# Side-chain choices in a minibinder for an RsiG-like protein

The starting design is a 63-residue minibinder whose two helices, joined by a loop, lie against a mostly helical surface of an RsiG-like domain-containing protein from Actinomycetes.

Target sequence: MIEVRPGGRRRIDRVLDPDYVRDLGELALTTLRERRNEAAQEETDLSYLRRLLHARIDIVRAEQARRAAGDGGSVVDQLAAILAGNALGPATGSGRHHPLEPSRAGEHRRQAEALVGDADLSDVTALSDERLAGALETYREQELSVSARRREVQHVVDTINAEIAARYAQGTASVDELISRERGRTGKD

Starting design: SVEDMTLEELEERMRSLVDQMKAVIRQNPPSGSKNPELYARFWELDQQNEEALEVWKRKMAAQ

Co-folded model of the target and the binder:
């Protein structure tokens, strides 16, 4: 489960701190862009974790279905079909269109992958019915928590984007003013 | 290819990008994620503008 700690140093703790989006009108445009990019990376990493959890849930459900049907068929064949259907590309539908790739070195991602990659599920066919049902419940609880955090982070990105857009619409983010200021500084002799 | 632009070309590019961002804002005022395609377009334009600005600043400092 992804916990958020007030005053914590992890990216999700910073991004979801209420102060992160407080008084955005007082921040420099460069700071707004840095915060937007930080929050967007967090959302991207949560989206990756969410897709990984969905794939794990599908694997467990496929094995449960195989046992209920009394079928001796291979879960390996079913896994190939599930993974092909759940390609780990950008999310479609309810997903956001972002230019960012999932972070490979993010501490949050490594922590989440360790939780999802529990060795008990390396061979789902070897698990008892009880362990399989327990794993499903754990993955579903984690997926709910990740989805909630992802929506909160999406709201943060939207809030910062709204401030950046407002500055361009109102002219307070003026490229022409910056250009004139910098040319005036270089032209002073 | 922004690296190959003159200061004047970079300034015109930034003005064009800001005009396009304003056009996106008129179609979809900031109100959350109601139209994700327009938000993605705004974000792309803003990133391109930031890139042009950074190159412009480097070239200004080198004069």
């Amino acid at each position: 489960m992804i916990e958020v700690r007030p005053g914590g140093r992890r990216r999700i703790d910073r991004v979801l701190d209420p102060d992160y989006v407080r008084d955005l009108g007082e921040l420099a445009l460069t700071t707004l862009r840095e915060r937007r990019n930080e929050a967007a990376q967090e959302e991207t990493d949560l989206s990756y974790l969410r897709r990984l959890l969905h794939a794990r849930i599908d694997i467990v459900r496929a094995e449960q279905a195989r046992r209920a049907a009394g079928d001796g068929g291979s879960v390996v064949d079913q896994l190939a079909a599930i993974l092909a259907g759940n390609a780990l590309g950008p999310a479609t539908g309810s997903g956001r269109h972002h230019p960012l790739e999932p972070s490979r070195a993010g501490e949050h991602r490594r922590q989440a992958e360790a939780l999802v990659g529990d060795a008990d599920l390396s061979d789902v066919t070897a698990l008892s019915d009880e362990r399989l049902a327990g794993a499903l419940e754990t993955y579903r609880e984690q997926e709910l928590s990740v989805s909630a955090r992802r929506r909160e982070v999406q709201h943060v990105v939207d809030t910062i984007n709204a401030e950046i857009a407002a500055r361009y619409a109102q002219g307070t983010a003026s490229v022409d003013e910056l250009i004139s200021r910098e040319r005036g500084r270089t032209g002073k002799d | 290819s922004v690296e190959d632009m003159t200061l004047e070309e970079l300034e015109e590019r930034m003005r064009s990008l800001v005009d396009q961002m304003k056009a996106v804002i008129r179609q979809n005022p900031p109100s959350g994620s109601k139209n994700p395609e327009l938000y993605a377009r705004f974000w792309e334009l803003d990133q391109q503008n930031e890139e042009a600005l950074e190159v412009w600043k480097r070239k200004m400092a080198a004069q």

The binder's first helix lays M14, V18, M21 and I25 along a nonpolar strip formed by the target's A165, Y168, A169, V175 and I179. From the second helix, F42 rests against target I164 and A165, W43 lies against target R36 and A40, and D46 forms salt bridges with target R33 and R36.

All structures and binding effects here are computed predictions, presumably reasonable but not measured. Each variant is made from, and compared with, the best design so far, called the template.

## 1. R to Y at position 15 and S to M at position 33

With R to Y at position 15 and S to M at position 33, predicted affinity is higher. In the first helix, R15 forms a salt bridge with target D176. Tyrosine replaces this with a hydrogen bond and also reaches target V175. In the loop, position 33 only grazes the target with either side chain.

Elsewhere, binder P30, W43 and W56 gain contacts with target A165, V157 and R183, respectively. Broader nonpolar contact may explain the gain, but neither mutation can be credited alone. Both enter the template.

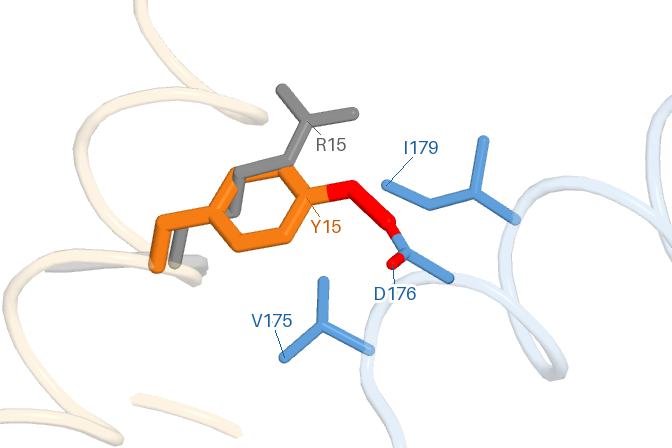
R to Y at position 15 beside target V175, D176 and I179, with the old side chain gray, the new one orange and target residues blue. Throughout, dashed lines are the polar contacts of just the one model drawn; a bond that most other predictions lack is treated as absent in the text.

## 2. L to E at position 53

The variant with L to E at position 53 is predicted to bind better. This second-helix leucine touches target L178. Glutamate keeps that contact and adds a salt bridge with target R33. The site borders both nonpolar and positively charged surface, which probably suits a carboxylate on a short hydrocarbon stem.

Binder M14 also gains contact with target L178, while binder V18, P30 and W56 give up some packing. The mutation is carried forward.

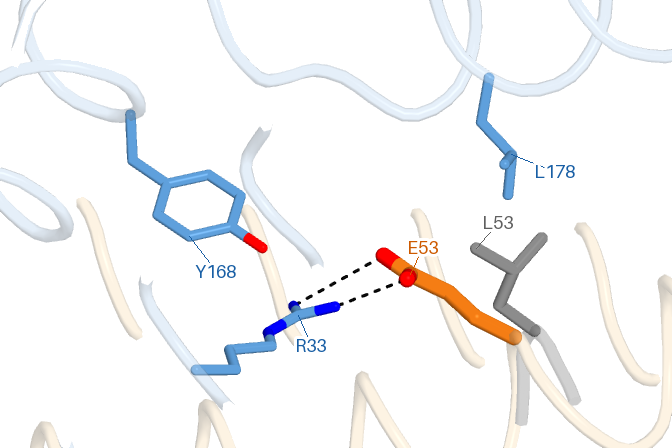
L to E at position 53, with target R33, Y168 and L178.

## 3. W to Y at position 56

Changing W to Y at position 56 leaves predicted affinity about the same. Late in the second helix, tryptophan covers target L178, I179 and E182. Tyrosine loses L178 but retains the others, and new contacts appear elsewhere, including binder Y15 with target I179. A smaller aromatic ring seems adequate, and the template keeps W56.

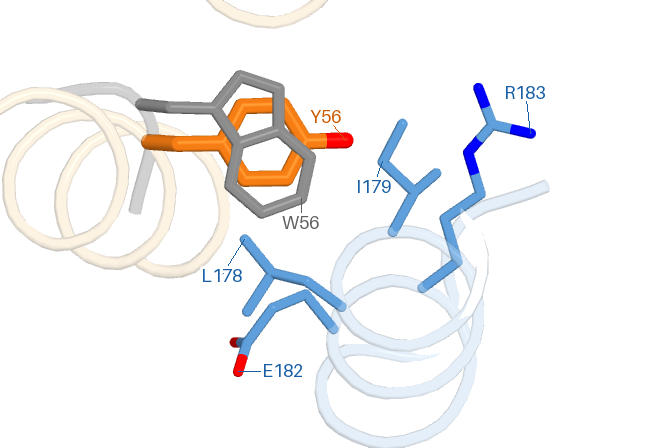
W to Y at position 56, with target L178, I179, E182 and R183.

## 4. V to F at position 18 and W to D at position 43

Together, V to F at position 18 and W to D at position 43 bring a large predicted loss. In the first helix, phenylalanine keeps valine's contact with target Y168 and adds target V175. In the second, tryptophan spans target R36, A40 and V157, whereas aspartate pairs with R36 and touches target N161, leaving A40 and V157 behind. Binder M14 and I25 also lose contact with target L178 and A169, respectively.

A salt bridge is probably a poor substitute for the broad indole ring, although the bulkier F18 may also unsettle the first helix. The variant cannot separate these effects, and neither mutation is kept.

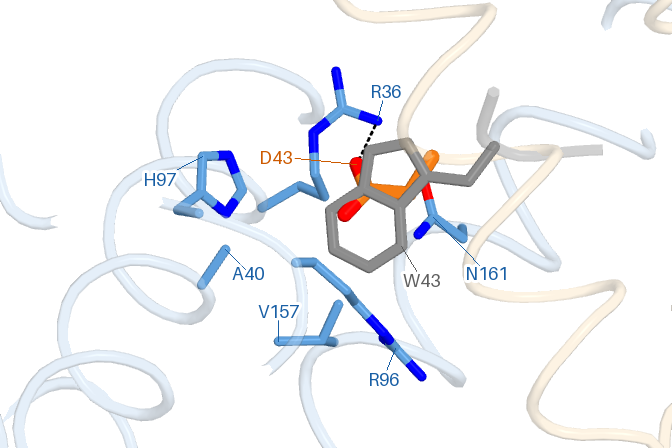
W to D at position 43, with target R36, A40, R96, H97, V157 and N161.

## 5. M to I at position 21

M to I at position 21 gives a predicted gain. Both side chains reach from the first helix to target Y168, so the direct contact does not explain the difference. Around it, binder M33 now touches target N161, binder Y39 hydrogen-bonds to that same asparagine, and binder D46 meets Y168, although binder I25 loses target A169.

The shorter, less flexible isoleucine may let the binder settle more favorably against this target helix. I21 joins the template.

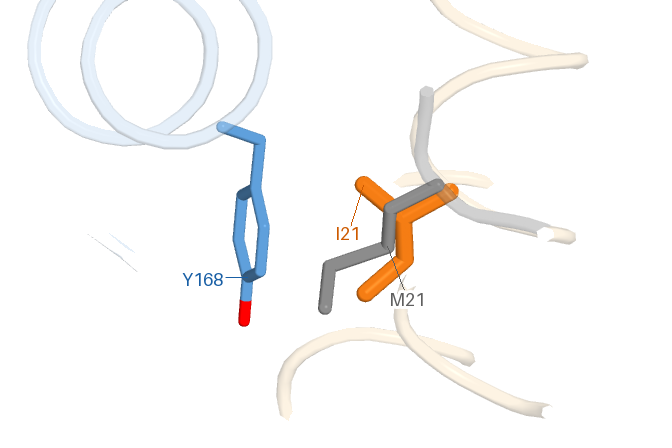
M to I at position 21, next to target Y168.

## 6. E to M at position 11

Predicted affinity is essentially unchanged by E to M at position 11. Glutamate and methionine both lean on target I179 from the first helix, and no other contact changes. A more hydrophobic side chain apparently finds little extra to cover, so the template retains E11.

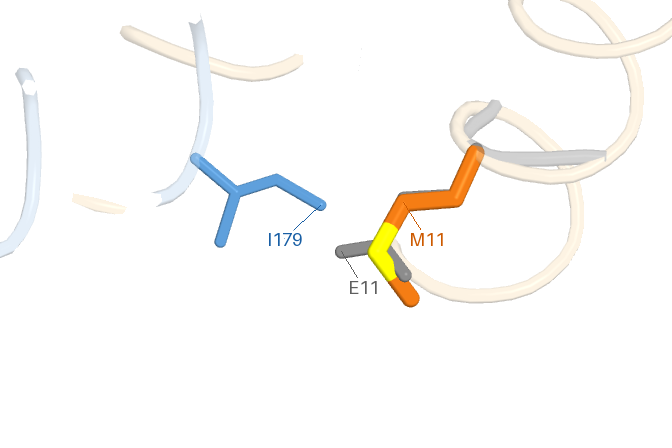
E to M at position 11, next to target I179.

## 7. Y to M at position 15

With Y to M at position 15, the variant is predicted to bind about as well as the template. Methionine preserves the contact with target V175 but gives up the hydrogen bond to target D176, while binder W43 picks up target H98. This suggests that the hydrogen bond is dispensable when the nonpolar contact remains. Y15 stays.

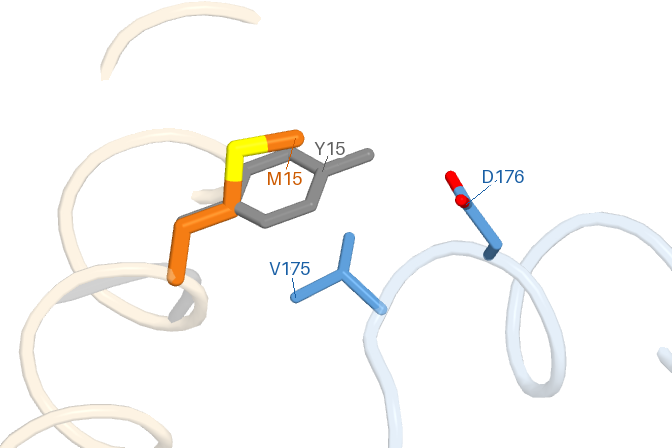
Y to M at position 15, with target V175 and D176.

## 8. K to A at position 57 and M to V at position 60

Combining K to A at position 57 with M to V at position 60 makes little difference to predicted binding. Near the end of the second helix, lysine lies against target E182, which alanine only brushes. Methionine has marginal contact with target R183, and valine has no lasting partner. These peripheral contacts appear to contribute little, and the template is unchanged.

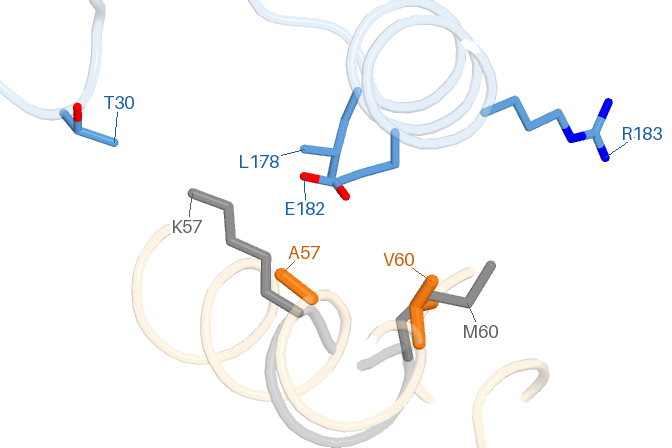
K to A at position 57 and M to V at position 60, with target T30, L178, E182 and R183.

## 9. K to R at position 57

K to R at position 57 yields no clear predicted gain or loss. Arginine keeps lysine's contact with target E182 and adds a salt bridge to it. At the rim of an interface, water competes for charged groups, which may be why the new pair brings no benefit. The mutation is not adopted.

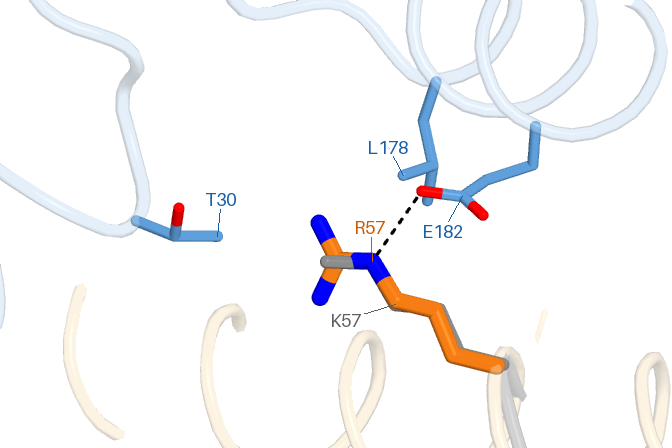
K to R at position 57, with target T30, L178 and E182.

## 10. E to D at position 50 and K to R at position 57

When E to D at position 50 accompanies K to R at position 57, predicted affinity stays level. In the middle of the second helix, glutamate touches target R33, and aspartate adds a salt bridge to that contact. Binder R57 again pairs with target E182. Binder W43 gains target H98, while binder P30 loses target A162.

Because target R33 already pairs with binder D46 and E53, another acidic partner may have little to offer. Neither mutation is carried forward.

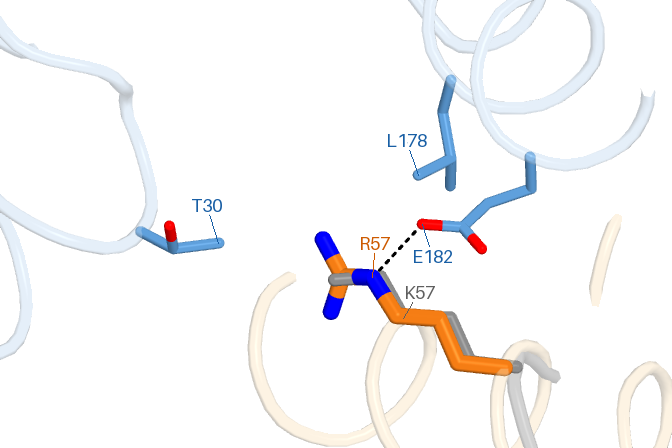
K to R at position 57 in the double variant, with target T30, L178 and E182.

## 11. E to Q at position 37

The mutation E to Q at position 37 is neutral for predicted binding. Early in the second helix, glutamate only skims target G95, and glutamine makes no consistent contact. The charge seems to matter little so far from the core of the interface. E37 remains.

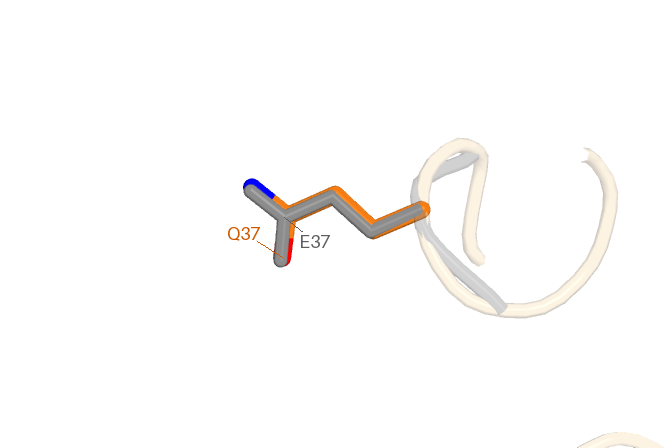
E to Q at position 37, with no target residue near enough to be drawn.

## 12. A to M at position 61

A variant carrying A to M at position 61 is predicted to bind much like the template. Alanine, near the binder's C terminus, has no regular target partner, and methionine makes only glancing contact with target R185 and K188. Binder W43 also gains target H98. The added length probably buries too little surface to matter, and alanine is retained.

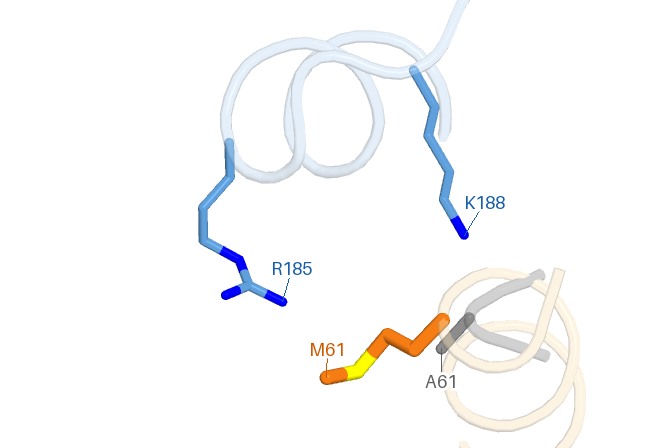
A to M at position 61, with target R185 and K188.

## 13. A to E at position 40

Predicted affinity holds steady with A to E at position 40. The binder's second-helix alanine scarcely reaches target H97, whereas glutamate lies against target R96 and H97 and hydrogen-bonds to the H97 backbone. These partners sit in a loop, and the cost of ordering it or stripping water from the carboxylate may offset the new contacts. The template keeps its alanine.

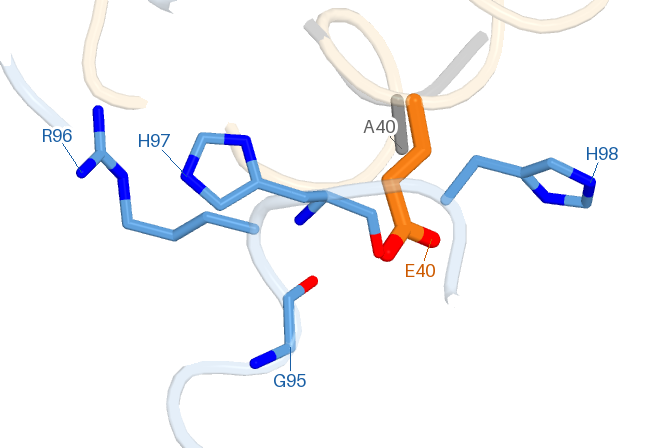
A to E at position 40, with target G95, R96, H97 and H98.

## 14. P to V at position 30

After P to V at position 30, predicted binding is about the same. Proline sits in the binder's loop against target A162 and A165, while valine makes no sustained contact. The proline's packing therefore appears inessential, but valine offers no advantage and is not kept.

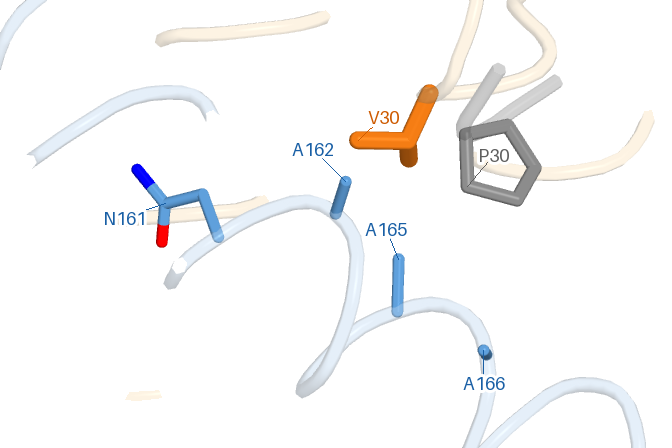
P to V at position 30, with target N161, A162, A165 and A166.

## 15. F to T at position 42 and W to K at position 56

With F to T at position 42 and W to K at position 56, predicted affinity is lower. Both mutations remove aromatic side chains from the second helix. Phenylalanine nestles among target N161, I164, A165 and Y168, none of which the small threonine holds. Tryptophan covers target L178, I179 and E182, whereas lysine merely brushes I179. Binder M33 loses its contact with target N161 and binder Y39 its hydrogen bond there, although binder I25 regains target A169.

Lost hydrophobic packing is the likely cause, but the share of each mutation is unknown. Neither enters the template.

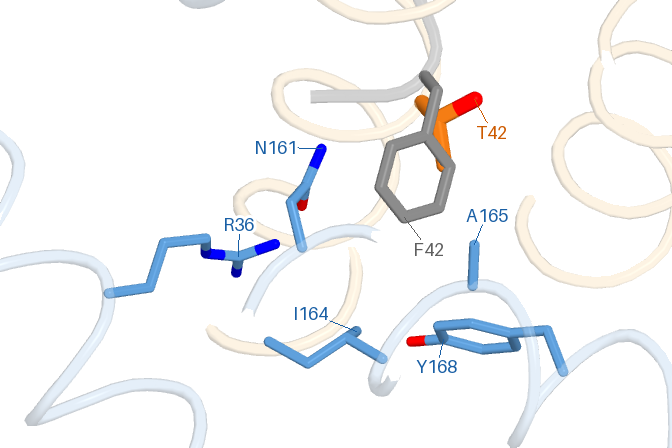
F to T at position 42, with target R36, N161, I164, A165 and Y168.

## The final design and the target's preferences

The best design overall is variant 5, which combines R to Y at position 15, M to I at position 21, S to M at position 33 and L to E at position 53. It is predicted to bind far better than the starting design, and its interface is modelled with confidence.

Final design: SVEDMTLEELEERMYSLVDQIKAVIRQNPPSGMKNPELYARFWELDQQNEEAEEVWKRKMAAQ

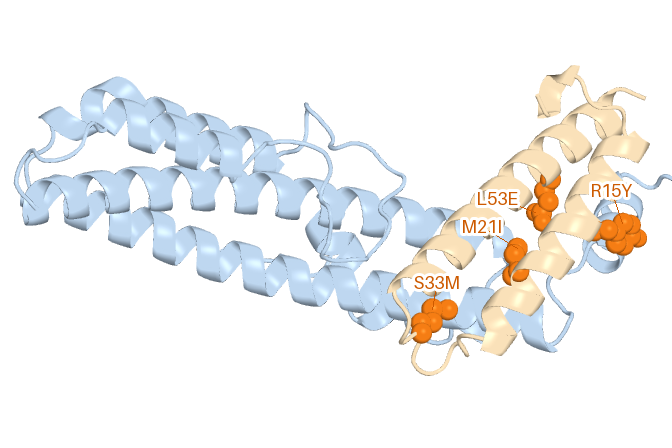
The whole final complex, with the target pale blue, the binder pale orange and side chains that differ from the start as orange spheres.

The predictions favor a binder that covers the target's nonpolar strip from I164 to I179. On the binder's first helix, M14, V18, I21 and I25 supply this surface, with isoleucine preferred over methionine at position 21. Tyrosine and methionine serve similarly at position 15, where both reach target V175. On the second helix, the favored designs have aromatic side chains at positions 42, 43 and 56, with either tryptophan or tyrosine at 56.

Beside this core, the predictions favor acidic side chains facing target R33 and R36. Binder D46 is present throughout, and glutamate is preferred over leucine at position 53. Binder M33 and Y39 meet target N161, though their individual contributions are untested.

Further salt bridges from binder positions 50 and 57 and changes around the rim bring no clear predicted gain. The main thing to avoid appears to be trading the interface's aromatic residues for small polar or charged ones, bearing in mind that this evidence comes from paired mutations.